# Fitting a minibinder to a Geomicrobium methyltransferase

The target was methylated-DNA-protein-cysteine methyltransferase from Geomicrobium, a member of a family that repairs alkylated guanine in DNA. The site combined a helical face, where hydrophobic side chains lay among acidic ones, with a neighbouring patch of loops.

Target sequence: MSNFYEEVYALTKQIPPGSVATYGLIARWLGNPRGARAVGWALQRTPHGARIPAHRVVRRDGTLAADHVFGGSDIQKELLENEGVPFTGNDRIDMNKAVWSGPVTDRFDA

Starting minibinder, 75 residues: PSEVRPSKAFRELRRKDPALYKALRQVGETELVLRGFDAVVDAKERGDKEGVRAALKEVKKRDTNLAVLLRRLVR

Predicted structure:
């Protein structure tokens, strides 16, 4: 039995180190294309100790601005840099290079 | 596995740097977080720069993201 929050967490766990996804992409991959805000709410509420890589979920334009989801934007940047995520400058991710291609099971809607 | 409890310094981190506290609790395995935190803080309080490097190096062997976070304690 899964609810939307659990689906967000399970998909987020699949994002490999060195890649990112956007809130909107996660929402679309889960069949809820208007649900980017709800994805953000779910990621703000990740259980402690669940080791969900919420830092790998970012805004569509690659900015990390004051994000209530994960510990602040400078910590998020350091973790992403440690994982090899490329930045173009001013805390902006090079989205052309960093965006994850999606879940590995053939099709997103699987 | 040893029983590990949060030190006074770790409990105080929640007030002093809530962003780092939250990140440590979410990123790392609990035992490594608590032992690594205490090792770094203890070495820092002694002024032992080599001890800080050694503690961070031991953490890095097991969790590079956690080592990145703990390094913020010595900036």

No experiments stand behind these structures or binding outcomes; all are computed predictions. Each mutant was built on and compared with the current lead, initially the starting design. Residues belong to the binder unless marked as the target's.

## Along the target's helical face

The first mutant combined Leu20Glu in helix 2 with Asn65Thr and Leu69Ile in helix 5. Leu20 had rested against target Ile75, and the other two against target Leu79, with Asn65 also hydrogen-bonding to target Asn82 and Glu83. The trio was a large predicted loss for binding. No reliable pose emerged, and no single replacement could be blamed.

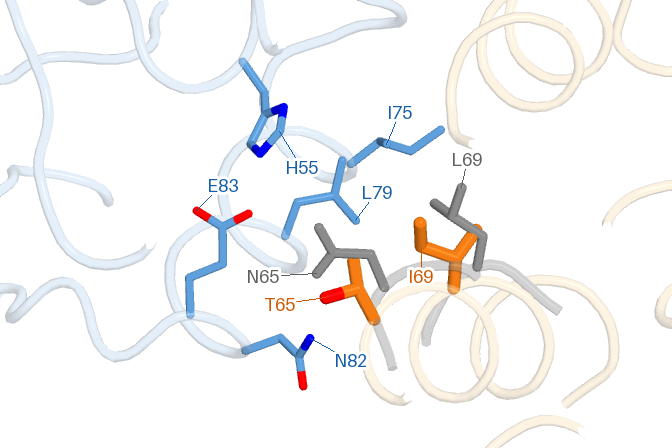
Asn65Thr and Leu69Ile laid onto the earlier pose near target Leu79, Asn82 and Glu83, with old side chains gray, new ones orange and target residues blue. The close-ups each come from a single predicted structure, whose polar contacts are dashed; the text counts only contacts that most of the models share.

Next came Asn65Asp, Val68Ala and Arg72Val, all in helix 5. Beyond Asn65's hydrogen bonds, Val68 had touched target Glu78 and Asn82, while Arg72 lay against target Ile75 and formed a salt bridge with target Glu78. The computed verdict was strongly detrimental. The binder could not be placed confidently; adding negative charge and removing positive charge plausibly suited this acidic face poorly.

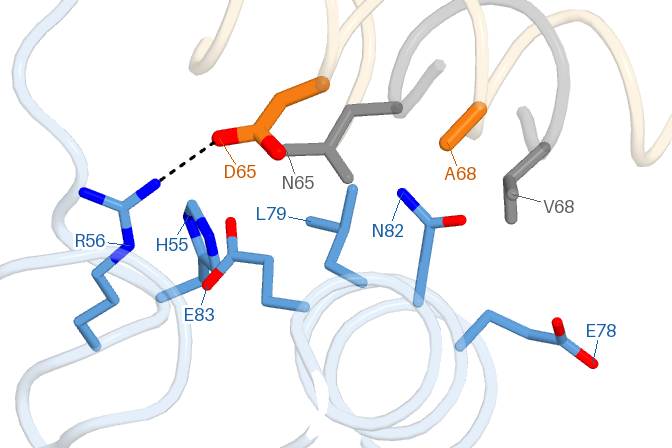
Asn65Asp and Val68Ala beside target Glu78, Leu79, Asn82 and Glu83.

Arg72Lys alone changed the charged group facing target Glu78. Here the replacement lowered predicted binding. Lysine still touched target Ile75 and bridged to both Asp74 and Glu78 on the target, so the contacts did not explain the drop.

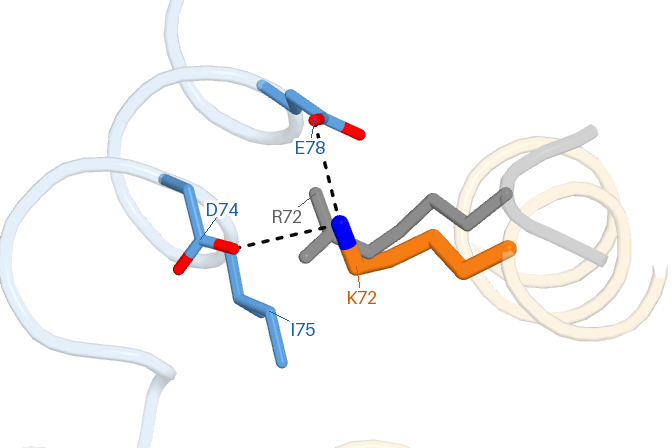
Arg72Lys with target Asp74, Ile75 and Glu78.

Arg72Leu swapped the same salt-bridging arginine for a hydrocarbon side chain. The modelled complex was likely much looser than with the current lead. Leucine only grazed target Ile75, and nearby Arg75 also lost its bridge to target Glu78. Together with lysine, this suggested that both charge and arginine's reach or shape mattered.

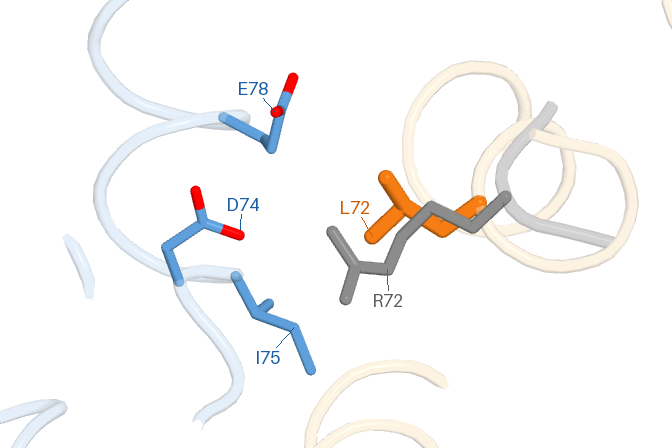
Arg72Leu facing target Asp74, Ile75 and Glu78.

## Around target Leu79 and Asn82

Leu69Met put a longer, unbranched side chain where leucine had met target Leu79. If tested, it would be expected to come out behind the current lead. Methionine touched target Ile75 as well as Leu79, Gln26 gained a hydrogen bond to the backbone of target Leu43, and Glu29 reached target Arg51. These additions left the decline unexplained, though methionine's flexibility may have carried a cost.

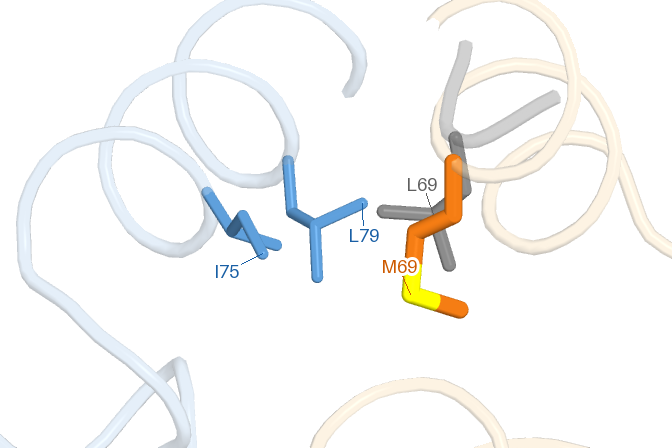
Leu69Met beside target Ile75 and Leu79.

Asn65Leu replaced the amide bonded to target Asn82 and Glu83 with a similarly sized nonpolar group. The predicted effect on the binder's hold was a marked loosening. Leucine nestled against target His55, Leu79 and Glu83, but its side chain could not hydrogen-bond, and Thr64's bond to target Asn82 vanished too. Packing apparently could not substitute for that polar network.

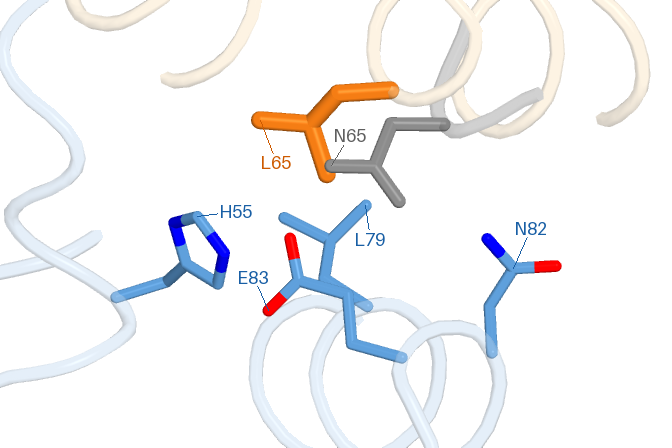
Asn65Leu among target His55, Leu79, Asn82 and Glu83.

Leu69Asn made the opposite exchange at the leucine touching target Leu79. It was a heavy loss for computed binding. No dependable pose resulted, perhaps because an amide is a poor partner for a hydrophobic surface.

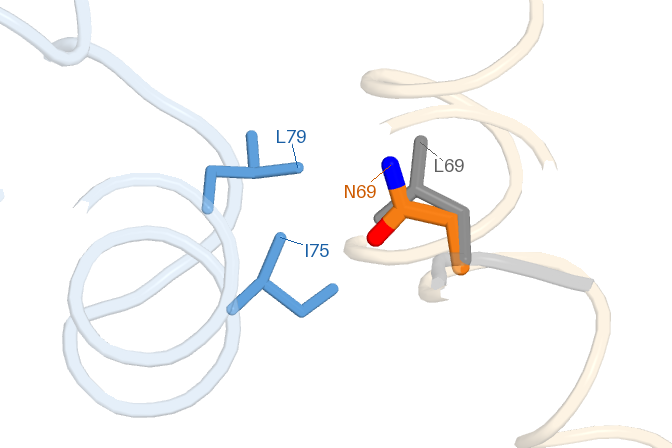
Leu69Asn laid onto the earlier pose beside target Ile75 and Leu79.

Asn65His offered a polar ring to asparagine's partners, target Asn82 and Glu83. The prediction judged it severely detrimental. The binder's placement became uncertain, suggesting that hydrogen-bonding ability was insufficient without asparagine's size and geometry.

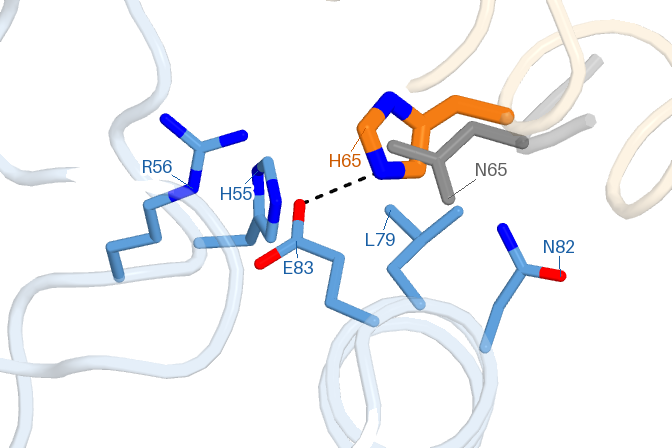
Asn65His near target His55, Leu79, Asn82 and Glu83.

## Between the target's loops and helices

Arg25Met and Gln26Ile in helix 2 arrived with Thr64Ser in helix 5. Arg25 had brushed target His48 and Gly49, Gln26 had hydrogen-bonded to target Thr46 and leaned on target Phe70, and Thr64 had bonded to target Asn82. Here the combination raised predicted binding, and it became the current lead.

Met25 settled against target His48 and made a backbone-to-backbone hydrogen bond with target Gly49. Ile26 lightly touched the surrounding target residues, including Thr46, Ile52 and Val69, while Ser64 kept the bond to target Asn82. Nonpolar side chains may have seated helix 2 better against the loops, although no replacement was isolated.

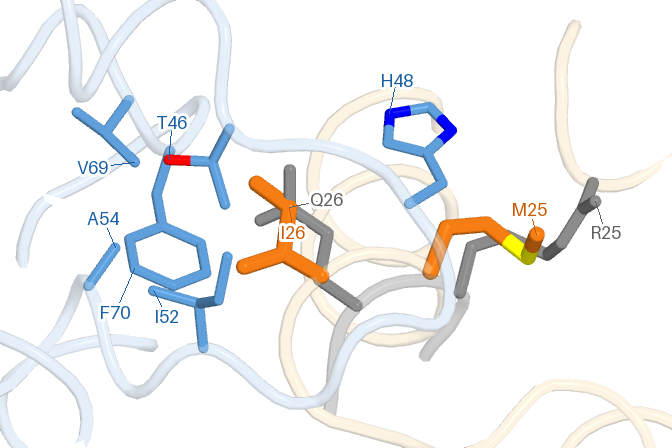
Gln26Ile and Arg25Met with target Thr46, His48, Ile52, Val69 and Phe70.

On that background, Leu69Phe enlarged the side chain resting on target Leu79. The complex was predicted to be far looser than with the current lead. It had no convincing pose. With methionine and asparagine also behind, the position seemed to need leucine's shape as well as its hydrophobicity.

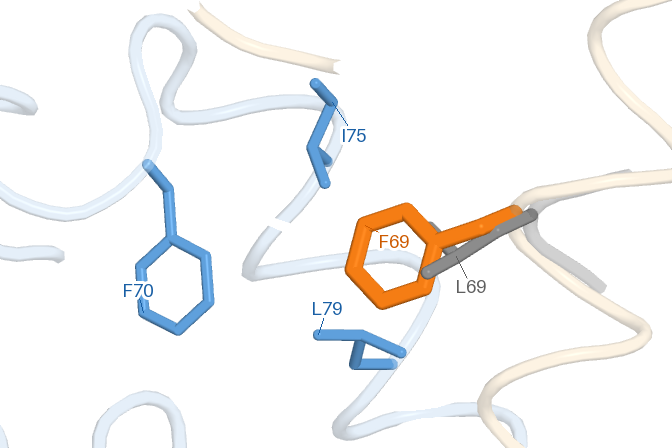
Leu69Phe near target Phe70, Ile75 and Leu79.

Lys22Glu reversed a charge in helix 2, where lysine had touched target Val69 and hydrogen-bonded to the backbones of target His68 and Val69. In a binding test, it would be expected to finish ahead, and it was carried forward as the current lead.

Glu22 hydrogen-bonded to target His48 instead. Ile26 gained backbone-to-backbone bonds with target Arg51 and Ile52 and closer packing with target Val69, while Ala19 left target Gly71. Switching partners probably let helix 2 sit more snugly along the target's His48 loop.

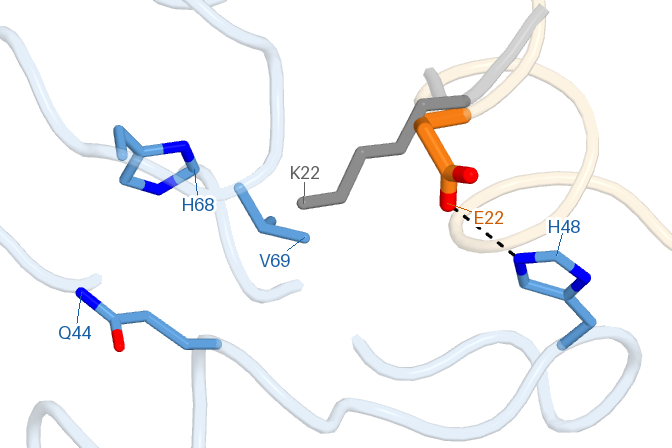
Lys22Glu with target Gln44, His48, His68 and Val69.

Leu20Thr altered a helix 2 leucine that by then only skimmed target Ile75. The binder's modelled hold became much looser. No trustworthy pose remained. So light a contact hardly explained this; leucine may have supported the binder's own fold, and threonine is less comfortable in helices.

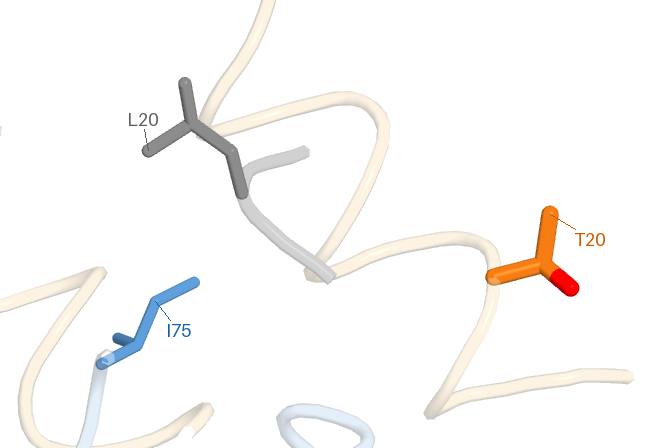
Leu20Thr laid onto the earlier pose beside target Ile75.

Met25Tyr placed an aromatic ring where methionine had met target His48 and Gly49. It was a predicted loss for binding. Tyrosine kept both the packing and the backbone bond, leaving no evident cause in the contacts.

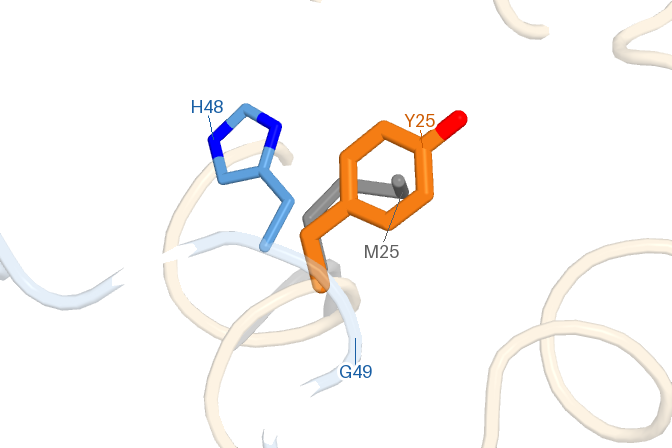
Met25Tyr beside target His48 and Gly49.

## Across binder helices 2 and 5

Val27Glu, Asn65Glu and Arg72His came together. Val27 in helix 2 had touched target Phe70, Asn65 had bonded to target Asn82 and Glu83, and Arg72 by then bridged target Asp74 and Glu78. The computed verdict was sharply detrimental. The pose was unresolved. Charge beside a phenyl ring, acid beside acid and weakened salt bridges were all plausible causes.

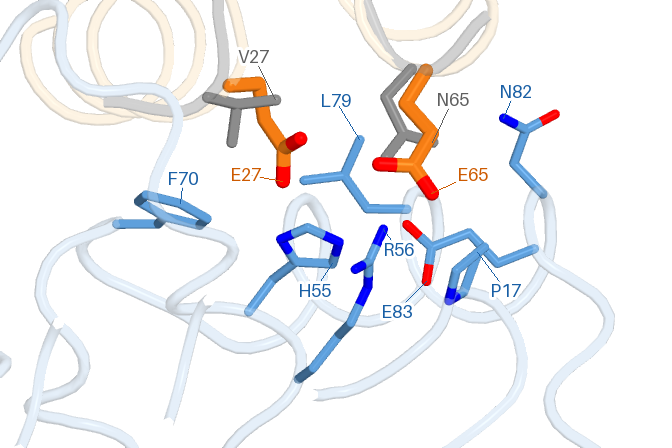
Asn65Glu and Val27Glu laid onto the earlier pose near target Phe70, Leu79, Asn82 and Glu83.

Another mutant joined Ala19Met in helix 2 with the loop replacements Gly28Asp and Arg75Val. Ala19 had contacted target Phe70, Gly28 had grazed target Gly49 and Arg51, and Arg75 had paired with target Glu78. Here predicted binding fell steeply.

Met19 touched target Gly71 and Asp28 formed a salt bridge with target Arg51, but Val75 made no lasting contact. Ile26 also lost its backbone bonds and its packing with target Val69. The new bridge apparently could not repay those losses.

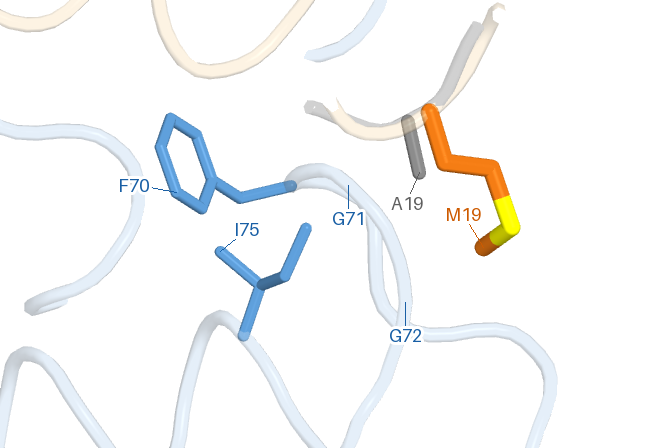
Ala19Met near target Phe70, Gly71, Gly72 and Ile75.

Ile26Phe was combined with Asn65Thr and Val68Thr. Ile26 had packed among target Thr46, Val69 and Phe70 while making its backbone bonds, Asn65 had bonded to target Asn82 and Glu83, and Val68 had touched target Asn82. The modelled complex was likely far looser than with the current lead.

Phe26 kept the packing without the backbone bonds. Both threonines touched target Leu79, and Thr68 also met target Glu78, but the hydrogen bonds from positions 64 and 65 disappeared. Losing polar contacts in both regions probably contributed.

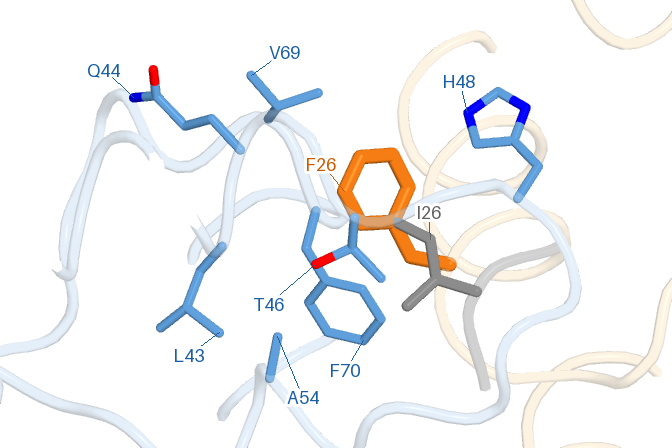
Ile26Phe among target Thr46, His48, Val69 and Phe70.

## The whole interface

The best design carried Lys22Glu, Arg25Met, Gln26Ile and Thr64Ser, and its predicted binding was far better than the starting design's.

Final sequence: PSEVRPSKAFRELRRKDPALYEALMIVGETELVLRGFDAVVDAKERGDKEGVRAALKEVKKRDSNLAVLLRRLVR

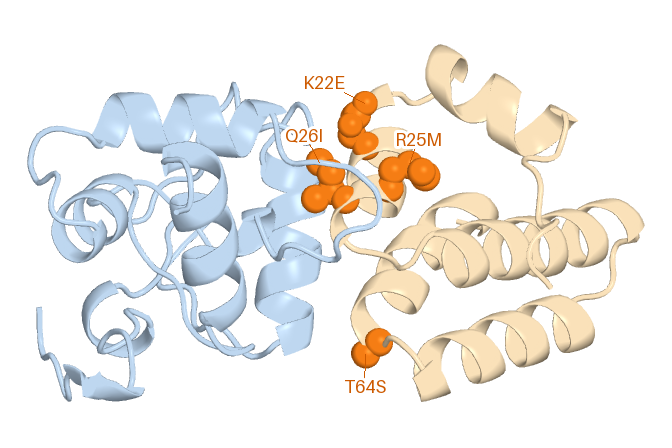
The final complex, with the target pale blue, the binder pale orange and side chains that differ from the start as orange spheres.

On the target's helical face, the predictions favored asparagine at binder position 65 for target Asn82 and Glu83, with a small hydroxyl side chain beside it at 64. They preferred leucine at 69 against target Leu79 and arginine at 72 for target Asp74 and Glu78, apparently supported by Arg75 and Val68.

At the target's loops, they favored glutamate at 22 for target His48, along with methionine at 25 and isoleucine at 26, seated so that backbone could bond to backbone. Small nonpolar residues at 19, 23 and 27 covered target Phe70, and Leu20 was worth keeping despite its faint contact.

The predictions argued against removing positive charge opposite the target's acids, making positions 20 or 69 polar, or putting rings at 25, 65 or 69. Extra contacts were generally a poor trade when existing hydrogen bonds were lost.